# Recognition of a bacterial response regulator by a minibinder

The target was a bacterial response regulator: MHQRRREKILLIDDDPDFVEATRVVLESGGYQVLTAYDGKEGLERVRKDNPDLVILDIIMPEEDGFKVCEALKADPKLSEIPVIILTSLSERWSEVTLSVTEGLKLEAEDYIDKPVEPEELLRRVEARLRGTPGSPEDEGKEG

The starting minibinder was: SMSLMEQIIALAEEVAELLKEKGEEEEMFRRLIAYFHRLFDLNRDARKAEKRGDEEKLRRKRRQLRDLIREVRAL

Here is the predicted structure of the unmutated complex.
Amino acid sequence: MHQRRREKILLIDDDPDFVEATRVVLESGGYQVLTAYDGKEGLERVRKDNPDLVILDIIMPEEDGFKVCEALKADPKLSEIPVIILTSLSERWSEVTLSVTEGLKLEAEDYIDKPVEPEELLRRVEARLRGTPGSPEDEGKEG
Amino acid sequence: SMSLMEQIIALAEEVAELLKEKGEEEEMFRRLIAYFHRLFDLNRDARKAEKRGDEEKLRRKRRQLRDLIREVRAL
């Protein structure tokens, strides 16, 4: 019996190989997965398909990741959709600095660096879909 | 007079500078990344506590931030 949660996850990332690999992981957890390869496509899908959670690579060409997060936070109908930043922390300090500080300023619900283990990604996604405040390990205490 | 969230962002900027200076060594890189994750979690928890008016949790998060500042500056 498959675990089919029916929650819709929108994955926004400009790397098609990463998108395909990550889609398979999320689908194995029972989620519906929508994909977008840039910020404009991502925002169109948010508005059209109303996802339950957005996974976003904030480091994309033309600052598209920032535009997505800002647009989501600016629209009251969309501002409650949790955003997980899932991005590469490279050995280049400028890329790390940009992604972390912008994630803090944009109030993303989680920040995950690539690579991430499939089971850990699924655990983090479930935690943010439940709306658990702040701490992944405290999910059972808020009941 | 900076808010708790502003102080967290400022410390994240300090960690970013250390990453620029010392991040080429694998062990130091991993340590600095772990501080980013702790600061991210602290910021999320502090924002939610402030929104709820949970003063006890805010006091705990301020103490956690002071400890993180000391740890980072000792690197």

All structures and effects on binding described here were predicted by computer rather than measured.

## The middle of the binder's second helix

The first variant, Arg44Pro, was predicted to bind far more weakly than the starting design. From the binder's second helix, Arg44 had formed a hydrogen bond to the backbone of target Glu109 and a salt bridge with target Asp110. Proline can do neither and tends to break helices, so either effect could explain why the variant could not be placed reliably on the target.

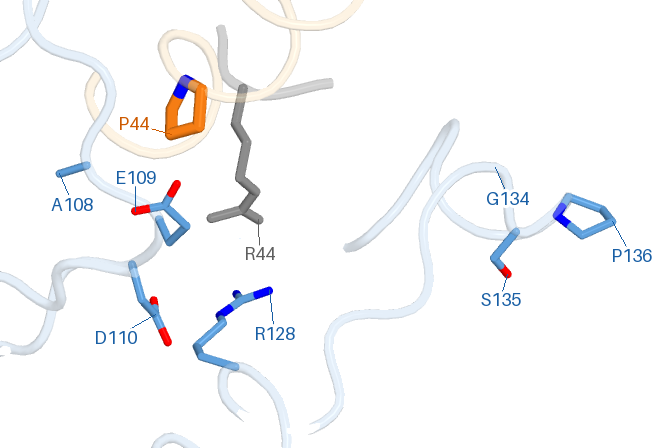
Arg44Pro, with the old side chain in gray, the new one in orange and target residues, including Glu109, Asp110 and Arg128, in blue. Only one of the repeated predictions is pictured each time, with dashes for its possible hydrogen bonds; the text goes by what most predictions agree on, which may be fewer bonds.

Phe40Tyr, one turn earlier, left predicted binding about the same. The phenylalanine had rested against target Gly103, Leu104, Ala108, Asp110 and Tyr111. Tyrosine kept much of this packing and added hydrogen bonds to the target backbone at Val100 and Leu104 as the binder shifted. The cost of taking a hydroxyl group out of water may have cancelled the gain, and phenylalanine stayed.

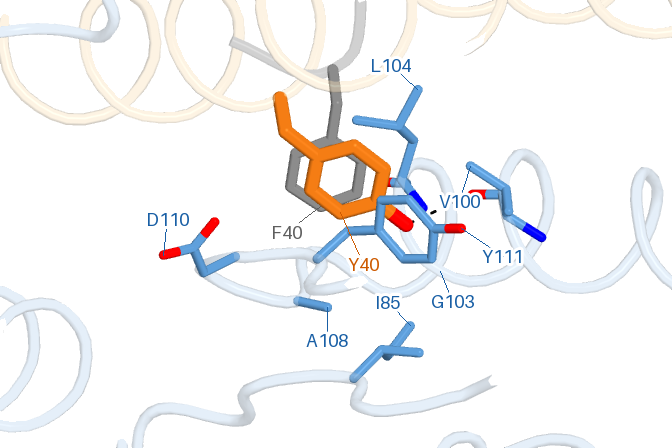
Phe40Tyr among target residues including Val100, Gly103, Leu104 and Tyr111.

With Phe40Arg, the modelled binder bound far more weakly than the starting design, and no dependable arrangement of the complex emerged. A flexible, charged side chain was probably a poor match for a largely nonpolar site that had accommodated either aromatic ring.

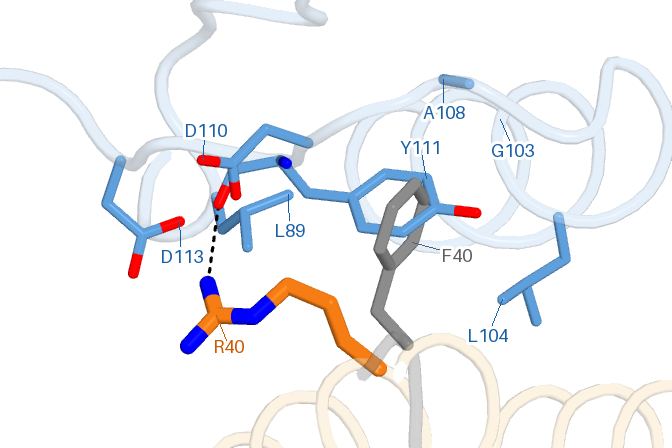
Phe40Arg with target Leu104, Asp110, Tyr111 and Asp113.

Asn43Gln was predicted to bind more tightly and became the best design so far. Asparagine had simply lain against target Leu104, whereas glutamine, longer by a methylene group, also formed a hydrogen bond to that residue's backbone. The extra reach plausibly explained the gain, even though binder Ile33 lost contact with target Leu89 in this model.

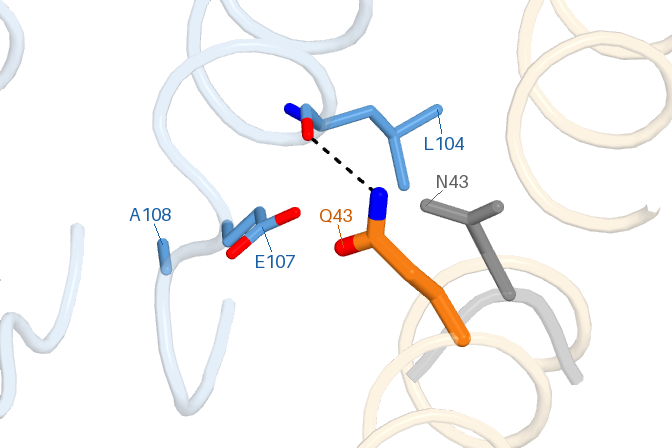
Asn43Gln beside target Leu104, Glu107 and Ala108.

## Along the target surface from Val96 to Glu109

Made on the design now carrying Gln43, Leu39Phe was predicted to bind far more weakly. Both side chains at this second-helix position only grazed target Leu104. Elsewhere, some contacts formed, but binder Gln43 lost its hydrogen bond, and binder Leu19 and Phe36 parted from target Trp93 and Val96, respectively. The bulkier ring may have acted indirectly, by disturbing how the helices sat.

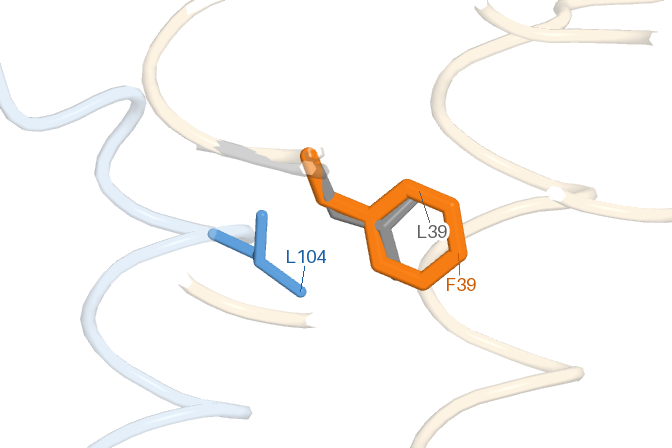
Leu39Phe and target Leu104.

Met5Asn, near the start of the first helix, gave a variant expected to bind more tightly, and it was carried forward with Gln43. Methionine had made no consistent contact with the target, and asparagine only brushed target Glu107. So slight a contact did not explain the improvement.

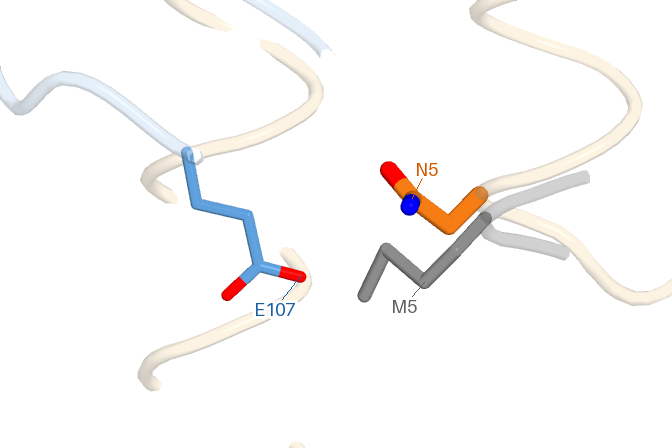
Met5Asn and target Glu107.

In the second helix, Phe36Met was computed to bind more weakly than the best design so far. The ring had covered both Val96 and Val100 of the target, while methionine reached only Val100. A broad side chain apparently suited this hydrophobic patch better, and a new hydrogen bond from binder Arg47 to the backbone of target Glu107 did not make up the difference.

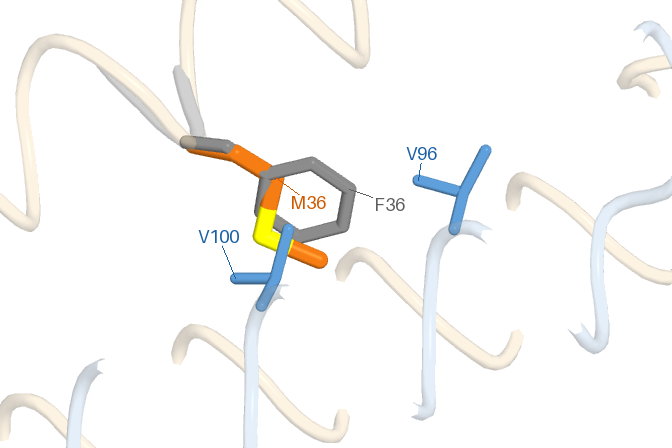
Phe36Met with target Val96 and Val100.

Farther along that helix, Arg47Phe bound far more weakly in the prediction. Arginine had lain against target Glu107 and formed a salt bridge with target Glu109, but phenylalanine made only glancing contact with Glu107. Although binder Lys51 gained a salt bridge with target Glu80, a nonpolar ring was probably a poor substitute for a positive charge beside these acidic loop residues.

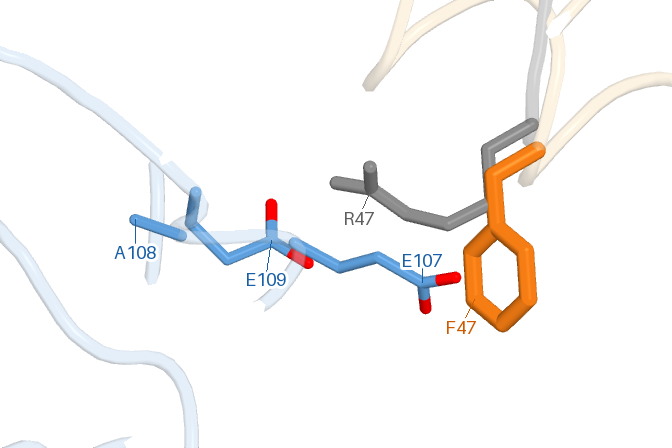
Arg47Phe beside target Glu107, Ala108 and Glu109.

Ala16Gly, in the first helix, was predicted to bind far more tightly and joined Asn5 and Gln43 in the best design so far. The alanine methyl group had pressed against target Thr97, whereas glycine only skimmed target Trp93 and Thr97. Glycine usually destabilizes a helix, and the contacts did not account for the gain. One possibility is that removing the methyl group relieved crowding.

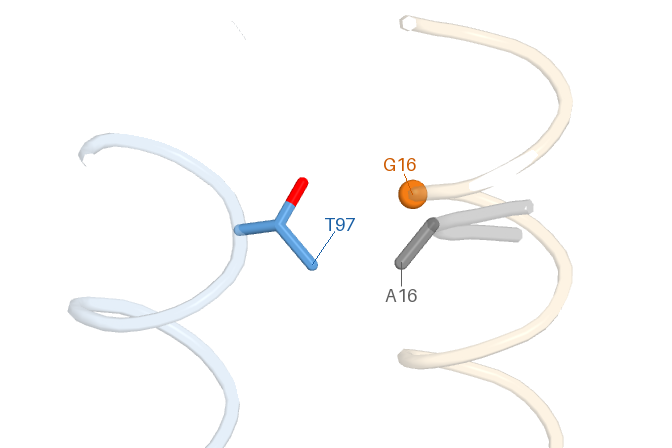
Ala16Gly and target Thr97.

## Facing the target strand at Asp110 and Tyr111

Against this updated design, Phe40Leu was predicted to bind far more weakly. Leucine still met target Val100, Leu104 and Tyr111, but it lost the contact that phenylalanine had made with Gly103. A glycine leaves a hollow on a helix surface, which a flat ring can fill. Together with the tyrosine and arginine variants, this suggested that the site needed aromatic size and shape as well as hydrophobicity.

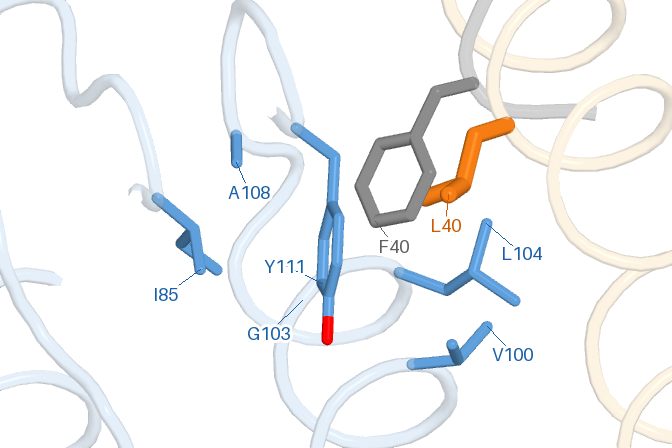
Phe40Leu among target Val100, Gly103, Leu104 and Tyr111.

The Arg44Lys variant was also expected to bind far more weakly. In the best design so far, arginine lay against target Glu109 and Arg128 and donated a hydrogen bond to the Glu109 backbone. Lysine lost these interactions while remaining near the positive charge of Arg128. Charge alone therefore seemed insufficient, and the reach and hydrogen bonding of the guanidinium group probably mattered.

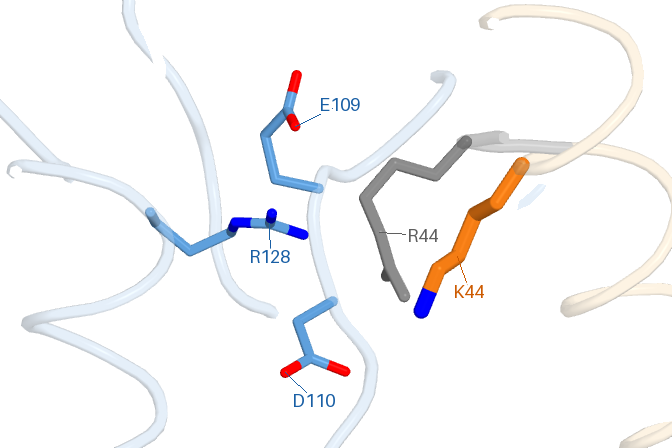
Arg44Lys with target Glu109, Asp110 and Arg128.

## The ends of the interface, at target Trp93 and Pro133

Leu19Lys, in the first helix, was modelled as binding far more weakly. Leucine had contacted target Trp93 and Val96, and lysine retained only Trp93. The binder shifted, gaining some first-helix contacts while its Lys20 left Trp93 and its Phe36 left Val96. Introducing a charge probably disrupted a hydrophobic cluster to which both binder helices contributed.

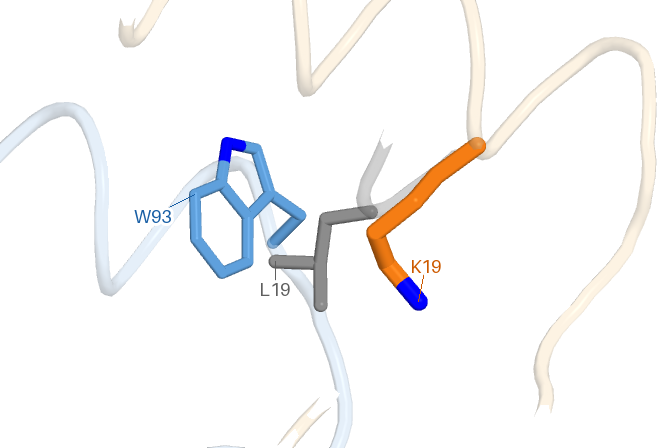
Leu19Lys beside target Trp93, with the old binder superimposed on the new pose.

At the next position, Lys20Arg made no appreciable difference to predicted binding and was not kept. Either side chain rested on target Trp93, as long, positively charged residues often do on aromatic rings. A salt bridge appeared between binder Lys48 and target Glu109 without evident benefit.

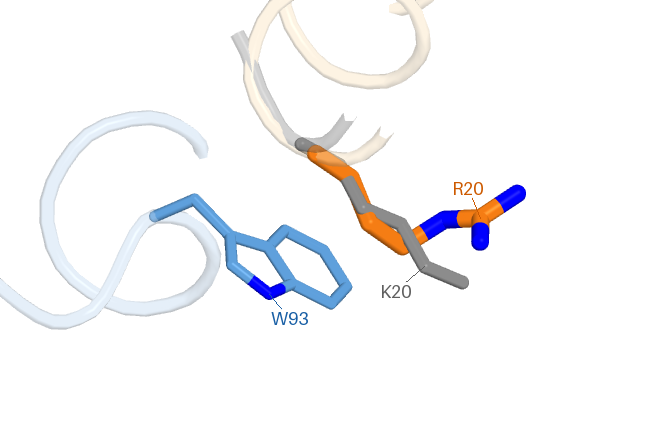
Lys20Arg and target Trp93.

Lys51Glu reversed a charge in the second helix and was predicted to bind about as tightly as the best design so far. Lysine had scarcely reached target Pro133, and glutamate had no lasting target contact, although binder Lys48 again paired with target Glu109. The position seemed too peripheral for its charge to matter much, and lysine was retained.

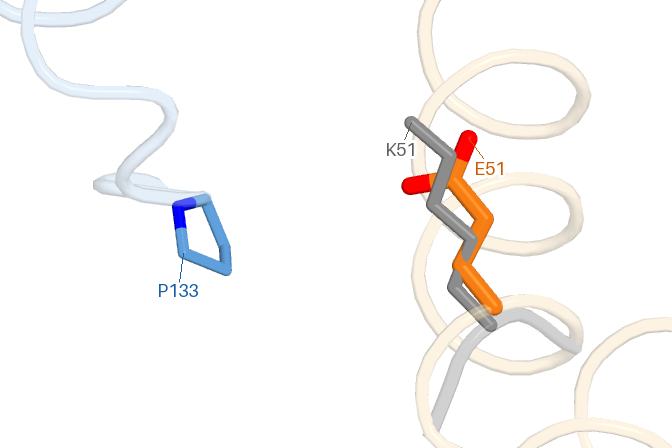
Lys51Glu and target Pro133.

## Around target Leu104 and Tyr111

Gln43Arg was predicted to bind far more weakly. Like glutamine, arginine lay against target Leu104 and Glu107 and formed a hydrogen bond to the Leu104 backbone. Both it and binder Arg47 also gained salt bridges with Glu107, so the contacts did not explain the loss. Fitting a larger, charged group close to binder Arg44 and Arg47 may have carried a cost of its own.

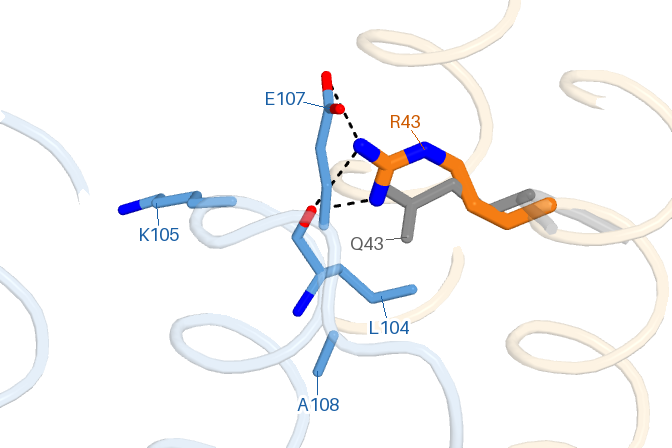
Gln43Arg with target Leu104, Lys105, Glu107 and Ala108.

Computed binding was essentially unchanged by Ile9Leu in the first helix. Both isomers nestled against target Leu104 and Lys105, suggesting that this spot accepted either branching pattern. Binder Arg47 gained a hydrogen bond to the backbone of target Glu107, but with no net advantage the design kept isoleucine.

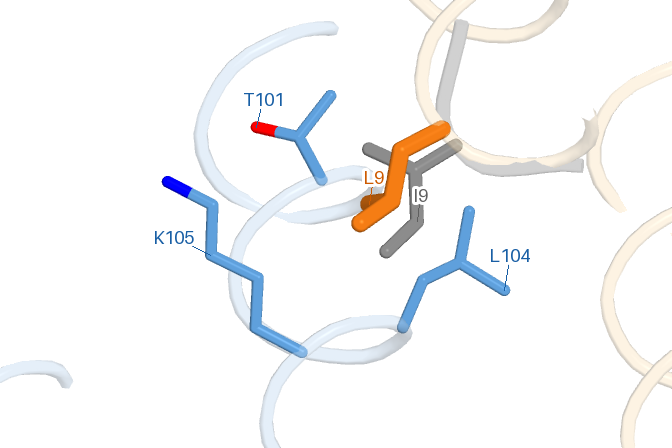
Ile9Leu beside target Thr101, Leu104 and Lys105.

His37Asp, in the second helix, produced a variant predicted to bind far more weakly. Histidine had leaned on target Tyr111 and formed hydrogen bonds to its backbone and to target Asp113. The shorter aspartate lost those bonds and hardly reached Tyr111. Its negative charge was probably also unwelcome next to a strand bearing Asp110 and Asp113.

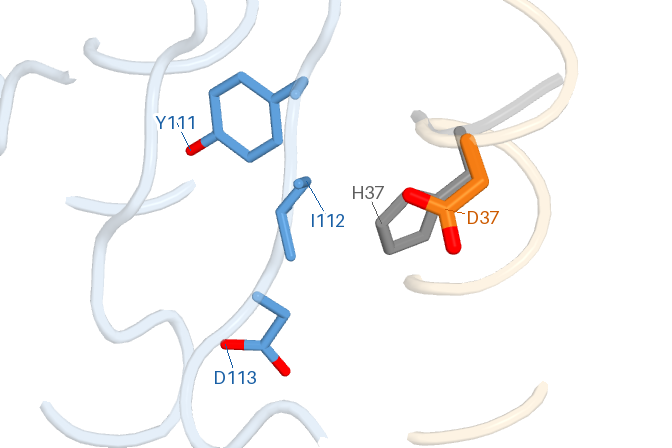
His37Asp with target Tyr111, Ile112 and Asp113.

With Ala12Glu in its first helix, the binder was expected to bind far more weakly. Alanine had lightly touched target Thr97, Val100, Thr101 and Leu104, and the glutamate variant had no well-defined position on the target. Those light contacts may have marked a confined space between helices, with no room for a long, charged side chain.

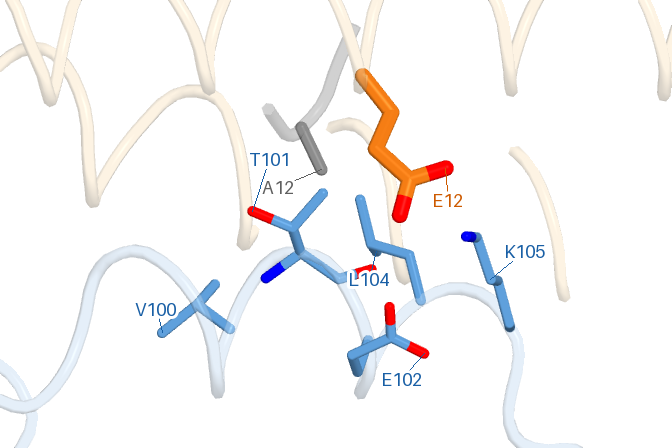
Ala12Glu with target residues including Val100, Thr101 and Leu104.

Gln43Ile was predicted to bind far more weakly than the best design so far. Isoleucine still touched target Leu104, but it lost glutamine's hydrogen bond to that backbone and its contact with target Glu107. The binder moved, drawing its Ile8 and Ile9 away from Leu104 and bringing its Val15 there instead. The glutamine amide may therefore have helped hold the binder in register.

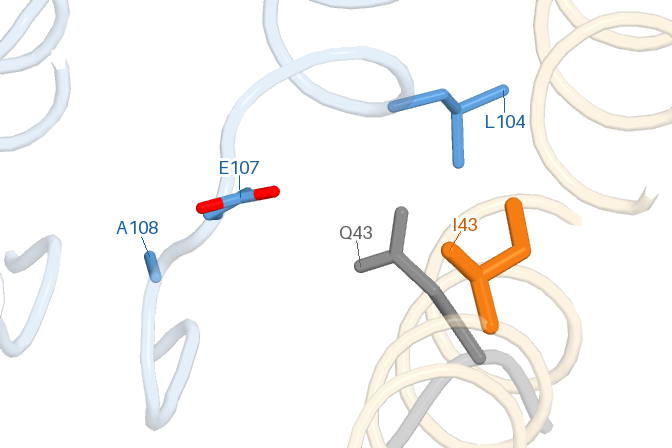
Gln43Ile beside target Leu104, Glu107 and Ala108.

## The interface as a whole

The best design overall carried Met5Asn, Ala16Gly and Asn43Gln. It was predicted to bind far more tightly than the starting design, through a confidently modelled interface.

Its sequence was: SMSLNEQIIALAEEVGELLKEKGEEEEMFRRLIAYFHRLFDLQRDARKAEKRGDEEKLRRKRRQLRDLIREVRAL

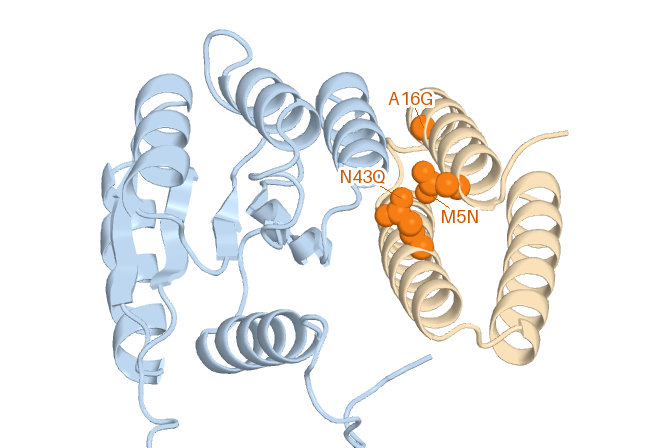
The whole final complex, with the target in pale blue, the binder in pale orange and the side chains that differ from the start as orange spheres.

The predictions favored a binder that covered the target helix from Trp93 to Lys105 with nonpolar side chains. In the binder's first helix, Ile8 and Ile9 met target Leu104, with leucine serving equally at position 9, while Leu19 met target Trp93 and Val96. Between them, small residues were preferred: alanine over glutamate at position 12 and glycine over alanine at 16. In the second helix, aromatic rings were favored, with phenylalanine at 36 and phenylalanine or tyrosine at 40. Binder Phe29 and Ile33 extended the packing to target Leu89, although neither was varied.

Beside this hydrophobic surface, the predictions favored polar side chains able to reach the target backbone: binder His37 to Tyr111, Gln43 to Leu104 and Arg44 to Glu109. Binder Arg47 complemented the target's acidic loop. Asparagine was preferred to methionine at position 5 for unclear reasons, while position 20 accepted lysine or arginine and position 51 either charge.

The changes to avoid, according to the models, were new charges at binder positions 12, 19, 37, 40 and 43, proline or lysine at 44, a bulky ring at 39, nonpolar replacements at 43 and 47, and loss of the aromatic rings at 36 and 40.